# Designing a minibinder against bacteriohemerythrin

Target, bacteriohemerythrin from Eubacteriales: METGNELIDSEHRMLFDAINQLLDACATGSGRTQITQTAQFLADYVDQHFSDEEKLQRENEYPHYKSHHTFHIKYKEMIRNLSNEFKHSEVTVQKVGELNRLVSILISHIKSEDKRLANYLKGQDV

Starting binder: SFEKDIKKAKKLAEKIEKKGASDDDIIAILTIYMALQLIAFIYDDDLDEEIIKEQKKEAKKSIKLLKEFSKKYGVDLKKEIKAFEKFL

Predicted starting complex, target first:
Amino acid sequence: METGNELIDSEHRMLFDAINQLLDACATGSGRTQITQTAQFLADYVDQHFSDEEKLQRENEYPHYKSHHTFHIKYKEMIRNLSNEFKHSEVTVQKVGELNRLVSILISHIKSEDKRLANYLKGQDV
Amino acid sequence: SFEKDIKKAKKLAEKIEKKGASDDDIIAILTIYMALQLIAFIYDDDLDEEIIKEQKKEAKKSIKLLKEFSKKYGVDLKKEIKAFEKFL
Repeated sequence: METGNELIDSEHRMLFDAINQLLDACATGSGRTQITQTAQFLADYVDQHFSDEEKLQRENEYPHYKSHHTFHIKYKEMIRNLSNEFKHSEVTVQKVGELNRLVSILISHIKSEDKRLANYLKGQDV
Repeated sequence: SFEKDIKKAKKLAEKIEKKGASDDDIIAILTIYMALQLIAFIYDDDLDEEIIKEQKKEAKKSIKLLKEFSKKYGVDLKKEIKAFEKFL
């Protein structure tokens, strides 16, 4: 419920809708087509989320900005490359497995990073 | 950790492949697993009631599909089903 809550809520709604469209497509046998669009959405979501987070880090002189920026660049490259593979070639079990791996890495990074940044901001404000 | 989640997804795909699963069914199960991770991630934040209501409907569909795959391929998906049941 902190700063940026309205923007974060909008991003979560869009992600939620994309996930539900993918699940509905799987139930009707259209998952291959929808997963390509989901991968593109995730690449765009990551771009926006990392940009918003880095702005907060810069505004607060977060000491670990450079290492997080380096990870963000590398991750954005990986997810964008995979998204392009879905767009330009056959959807395969291997590519979906790789997408699943990137999603797991993303979630782990954001959860860990959110905690570290929040702790830094608490110490700074007191 | 993400390493445990990656290993689970890979082992599940290998297990149902050995039981004759088509690529479409393997993709569907991996997609549901991916969706569960993303939904659990969103749910750690505050959610409005409209999202919660929509999520309950999708969780019921996902649970049904997971039960069908579990029976079809003789694989244990109770942990995945229970994770979706938290949204009911």

All structures and binding changes described here are computational predictions rather than measurements.

## Helix 1 and the start of helix 2

Step 1 models the replacement A9Y, which appears to leave binding about the same. In binder helix 1, A9 only grazes target N100. Tyrosine reaches farther, resting against target G97 and N100 and forming a hydrogen bond to the G97 backbone. The new contacts bring no clear benefit, perhaps because ordering the side chain and displacing water offset them. The starting design remains the template, the best design so far, on which the next step builds.

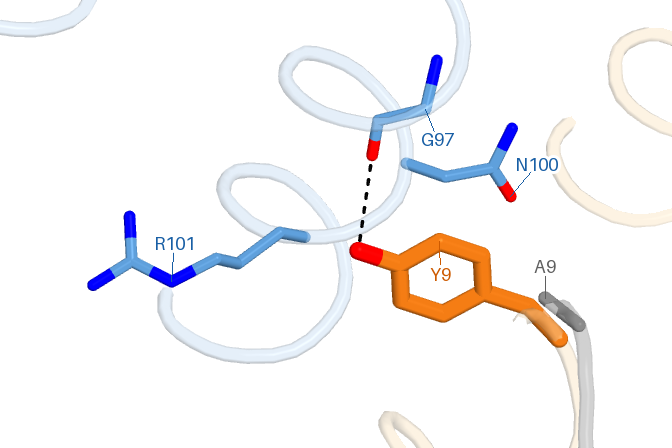
A9Y is shown near target G97, N100 and R101, with the old side chain gray, the new one orange and target residues blue. Only one of the repeated predictions is pictured each time, with dashes for its possible hydrogen bonds; only those that persist from model to model count as bonds in the text.

Step 2 compares T31V with the template, and predicted binding is better. In binder helix 2, T31 lies against target L22 and C26. Valine has nearly the same shape but carries a methyl group in place of the hydroxyl, and it keeps these contacts while adding target L23. A fully nonpolar side chain probably suits this hydrophobic patch better. Neighboring contacts also shift: for example, binder M34 gains target I19, while binder A35 draws away from target L23. T31V enters the template.

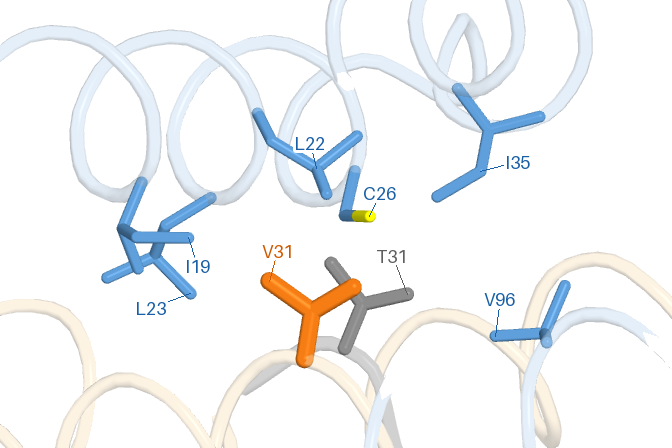
T31V is shown among target I19, L22, L23, C26, I35 and V96.

## Helix 3 and the charged rim

Following L65I in step 3, the complex shows poorer predicted binding. At this position in binder helix 3, leucine and isoleucine both touch target A27. The losses lie elsewhere, between binder M34 and target I19 and between the binder loop residue L47 and target F16. Isoleucine branches closer to the backbone and may alter how the helices settle, although the local contact does not explain the result.

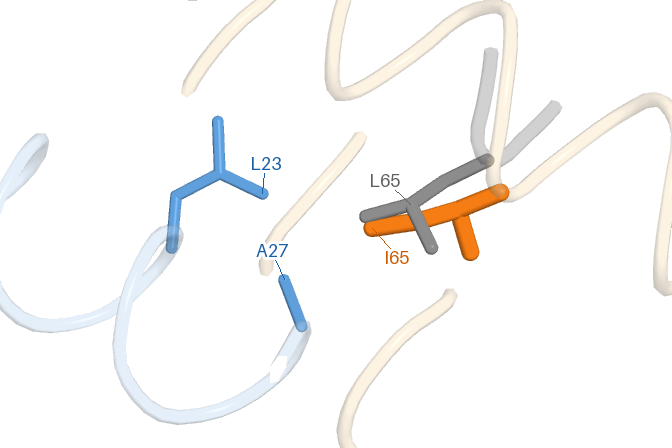
L65I is shown beside target L23 and A27.

Step 4 concerns D24E/D44G/Q55L, and modeled binding worsens greatly. Binder E24 preserves the salt bridge to target R32. At the other end of helix 2, however, G44 has no side chain to maintain the salt bridge that D44 makes with target K111. In helix 3, L55 still touches target F16 but cannot reproduce the hydrogen bond from Q55 to target N20. The lost polar interactions are plausible causes, though this step cannot separate them.

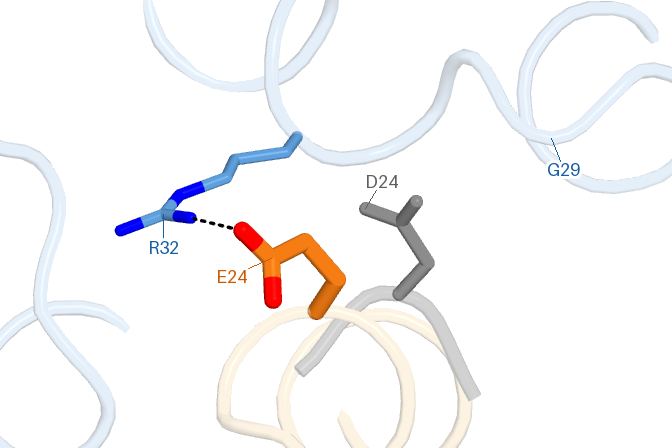
Binder replacement D24E is shown with target G29 and R32.

In step 5, A9V/D23N/I51L is predicted to make the binder hold the target far less well. Binder V9, like alanine, scarcely reaches target N100. Binder D23 forms a salt bridge with target R32 and leans on V93, whereas neutral N23 only brushes them. In helix 3, L51 keeps the contact that I51 makes with target F16 but loses R13. Removing the charge pair may matter, but no single replacement can be blamed.

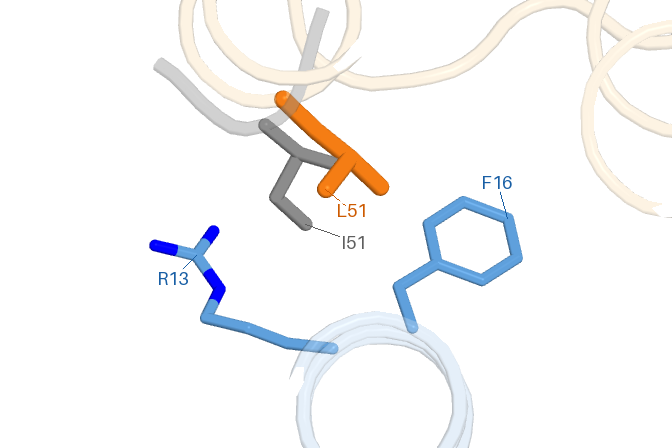
I51L is shown next to target R13 and F16.

## The central surface

When introduced in step 6, L38A impairs predicted binding. Binder L38 projects from helix 2 toward target F16, I19 and I107, whereas alanine reaches only I19. Binder F41 and L47 also lose contact with target F16. The shorter side chain probably leaves a hydrophobic space underfilled.

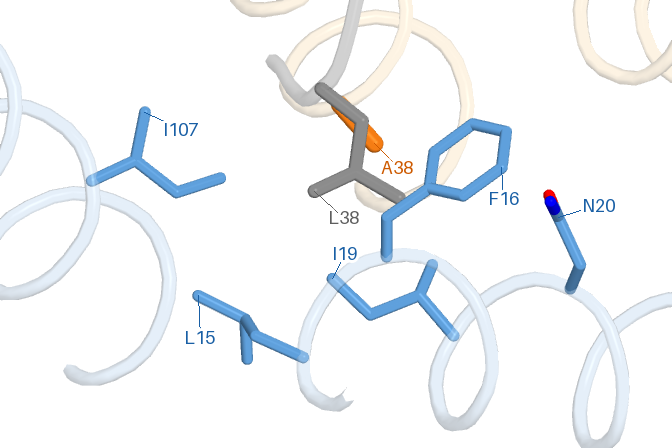
L38A is shown among target L15, F16, I19, N20 and I107.

Step 7 models L30A, which appears to weaken binding. In helix 2, binder L30 rests on target V96, while alanine makes only glancing contact with V96 and N100. Farther along the helix, binder L38 loses target I107. As at position 38, a methyl group seems too small to cover the available surface.

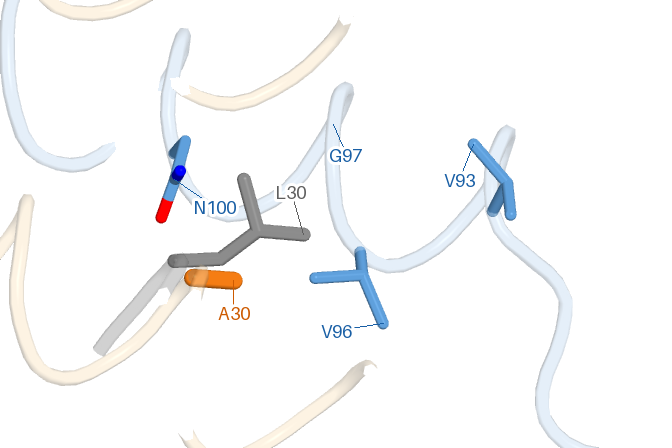
L30A is shown facing target V93, V96, G97 and N100.

Step 8 sets A9L against the template, and computed binding is worse. Binder A9 lightly touches target N100, but leucine finds no lasting partner. Its neighbor I6 loses target R101 and S104, and gains elsewhere, including a salt bridge from binder E54 to target R13, do not compensate. Size alone is an unlikely explanation, since the larger tyrosine is tolerated here. Leucine may instead shift the way helix 1 meets the target.

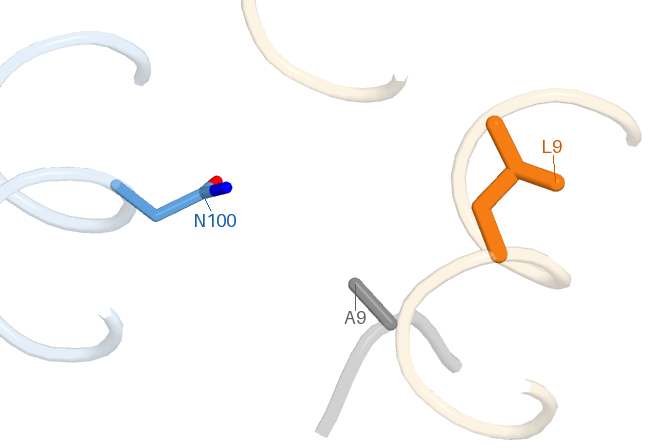
A9L is shown near target N100.

## Around target F16, N20 and K111

Following D44N/E58K/L65M in step 9, predicted binding declines. Some changes look favorable: binder E58 sits near the like charge of target D24, and K58 turns that pairing into a salt bridge while staying against target N20. Binder M65 keeps target A27 and also reaches L23 and C26. However, N44 loses the salt bridge to target K111, and binder F41, L47 and I51 all lose target F16. These losses may outweigh the gains, although the individual replacements are not isolated.

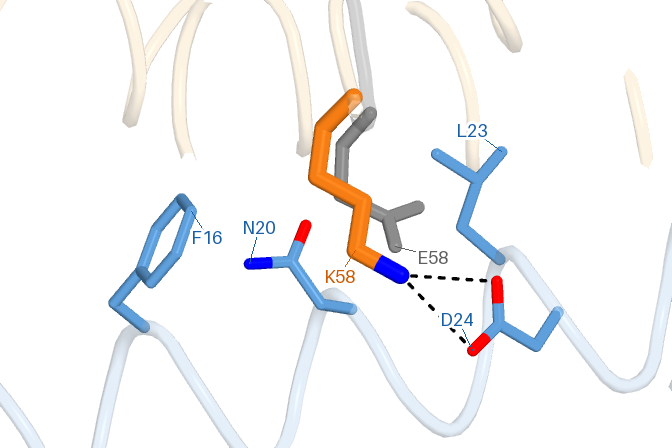
E58K is shown with target F16, N20, L23 and D24.

The replacement in step 10 is F41V, and modeled binding worsens. Near the end of binder helix 2, the F41 ring spans target H12, F16, I107, I110 and K111. Valine retains only I107 and K111. This broad site seems to reward the reach and flat surface of an aromatic ring.

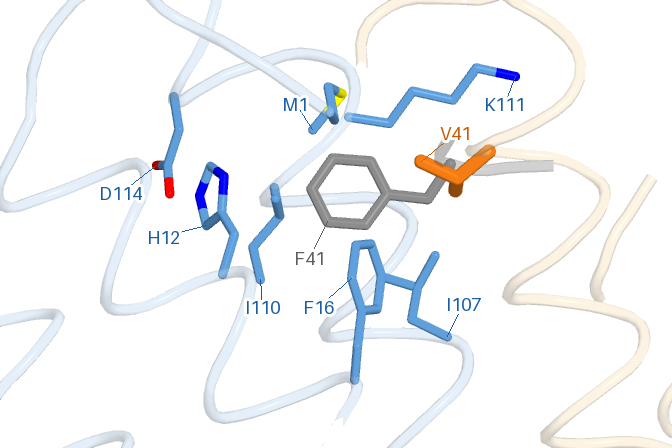
F41V is shown among target M1, H12, F16, I107, I110, K111 and D114.

In step 11, Q55Y is expected to make the binder bind far worse. Tyrosine keeps the contact with target F16 but loses glutamine's hydrogen bond to N20. Helix 2 also trades contacts: binder L38, for instance, gains target V103 and loses F16. Both leucine and tyrosine at position 55 give up the N20 hydrogen bond, which suggests that a well-placed amide matters more here than added hydrophobic surface.

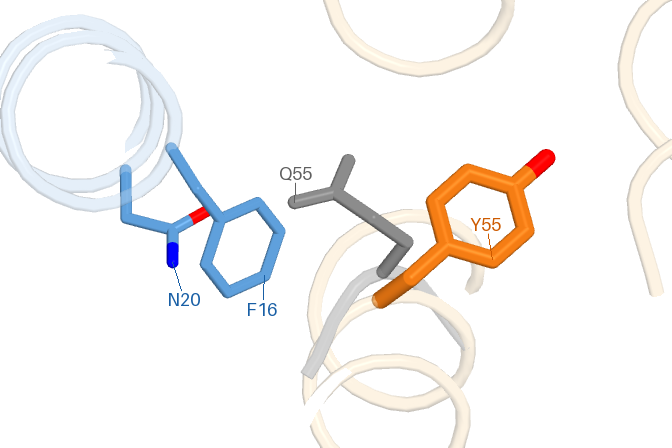
Q55Y is shown beside target F16 and N20.

## Helix 2 and its flanks

When introduced together in step 12, L30F/A35F/I42L improves predicted binding. Where binder L30 contacts only target V96, F30 spreads across V93, V96, G97 and N100. Binder A35 hardly reaches target I19 and L23, but F35 settles against both. L42, like I42, touches target F16. Fuller coverage by the rings is a reasonable explanation, although no replacement can be credited alone. All three join T31V in the template.

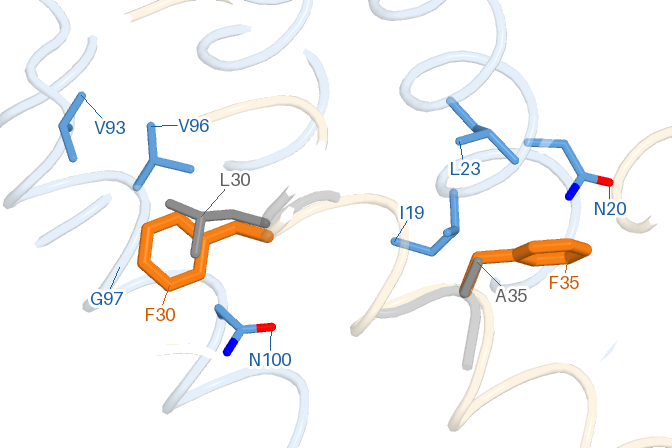
L30F and A35F are shown with target I19, N20, L23, V93, V96, G97 and N100.

Step 13 models D23S/F41L/E58K, which appears to impair binding severely. Binder S23 touches target V91 but gives up the salt bridge to R32. Binder L41 keeps target I107 and K111 while losing I110. K58 stays against target N20, this time without a salt bridge to target D24, so the pairing seen in step 9 is not assured. The result is consistent with a need for aspartate at 23 and phenylalanine at 41, without establishing either.

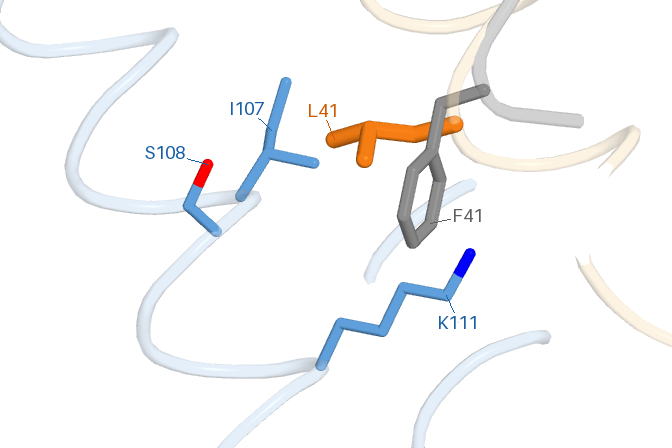
F41L is shown near target I107, S108 and K111, with the old binder laid onto the new pose.

Step 14 compares A28K/F30L/E58M with the template, and computed binding is far worse. Binder K28 touches target C26, as alanine does. Returning position 30 to leucine shrinks its footprint to target V96, while binder M58 keeps target N20 and adds L23. The salt bridges from binder D23 to target R32 and from binder D44 to target K111 both disappear, though neither aspartate is replaced. The cost may therefore involve both the missing ring and a wider shift in fit.

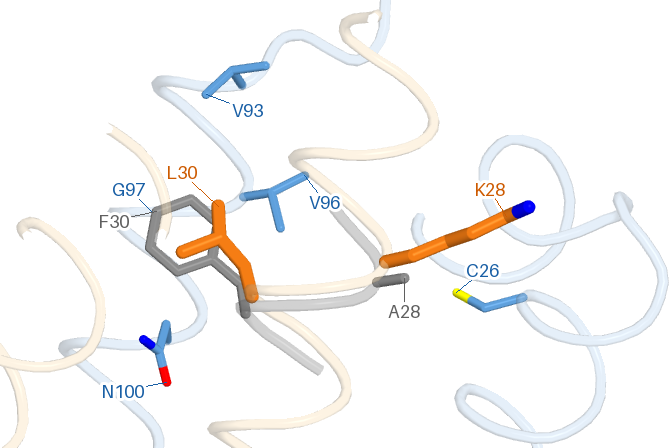
F30L and A28K are shown with target C26, V93, V96, G97 and N100.

Following E58I in step 15, the complex shows much weaker predicted binding. Isoleucine removes the like charge near target D24, but it contacts target F16 in place of N20. Binder E54 and K61 gain hydrogen bonds to target N20, while binder D44 loses its salt bridge to K111, L38 loses target L15, and L47 loses target F16. Glutamate may help keep helix 3 in a favorable position despite the apparent repulsion. Every design that replaces E58 fares worse, though only this one isolates the position.

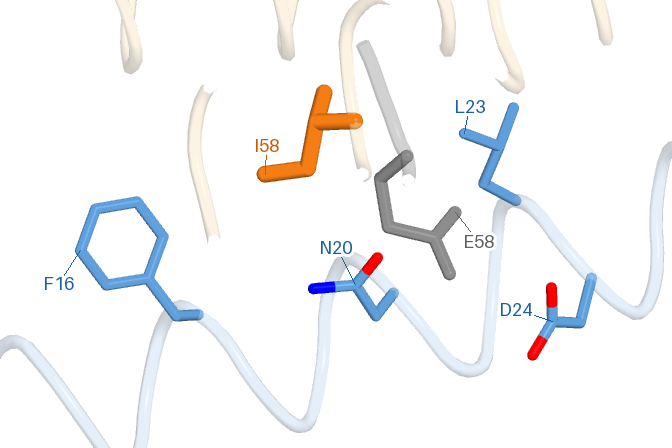
E58I is shown among target F16, N20, L23 and D24.

Step 16 examines I32E, and modeled binding falls sharply. Both side chains at this helix 2 position only skim target L23, and binder M34 loses target L99. These contacts do little to explain so large an effect. One possibility is that I32 supports the binder's own hydrophobic packing, where a charge would be costly.

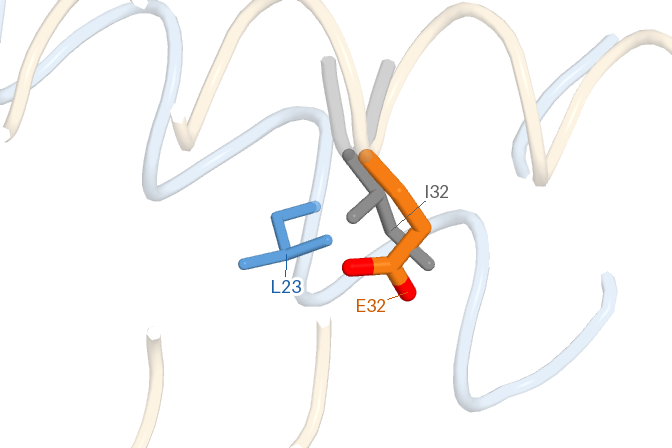
I32E is shown near target L23.

## The interface as a whole

The best design is the template from step 12, which carries L30F/T31V/A35F/I42L. It is predicted to bind far better than the starting design, and its interface is modeled with confidence.

Final binder: SFEKDIKKAKKLAEKIEKKGASDDDIIAIFVIYMFLQLIAFLYDDDLDEEIIKEQKKEAKKSIKLLKEFSKKYGVDLKKEIKAFEKFL

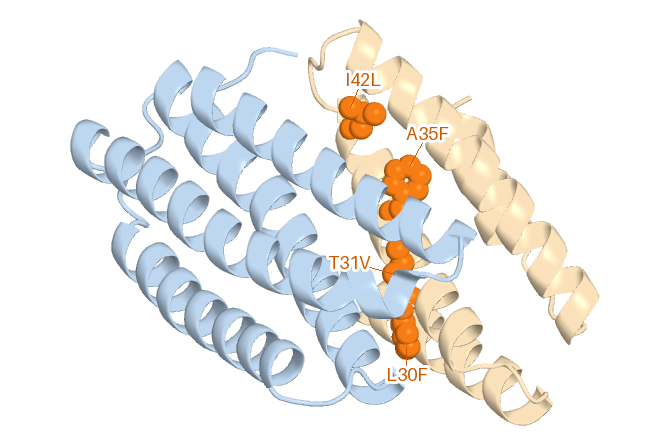
The whole final complex is shown with the target pale blue, the binder pale orange and the side chains that differ from the start as orange spheres.

The predictions favor a well-filled hydrophobic face on binder helix 2. Valine suits position 31 better than threonine, against target L22, L23 and C26. Leucine at 38 reaches target F16, I19 and I107, and phenylalanine at 41 covers target I107, I110 and K111. Phenylalanines at 30 and 35, favored as a set with L42, cover the surfaces around target V96 and around I19 and L23. Binder M34 and, in helix 1, F2 and I6 add nonpolar contacts, although their importance is untested.

Around this face, the predictions favor keeping specific polar partners: binder D23 with target R32, binder D44 with target K111, and binder Q55 and E58 with target N20. The evidence for the aspartates is less direct, because they are replaced only in combination with other residues.

The predictions disfavor shortening the side chains at binder positions 30, 38 and 41, placing leucine at 9, glutamate at 32 or isoleucine at 65, and exchanging Q55 or E58 for more hydrophobic residues. A new contact or a relieved repulsion is best judged by what happens across the whole modeled interface.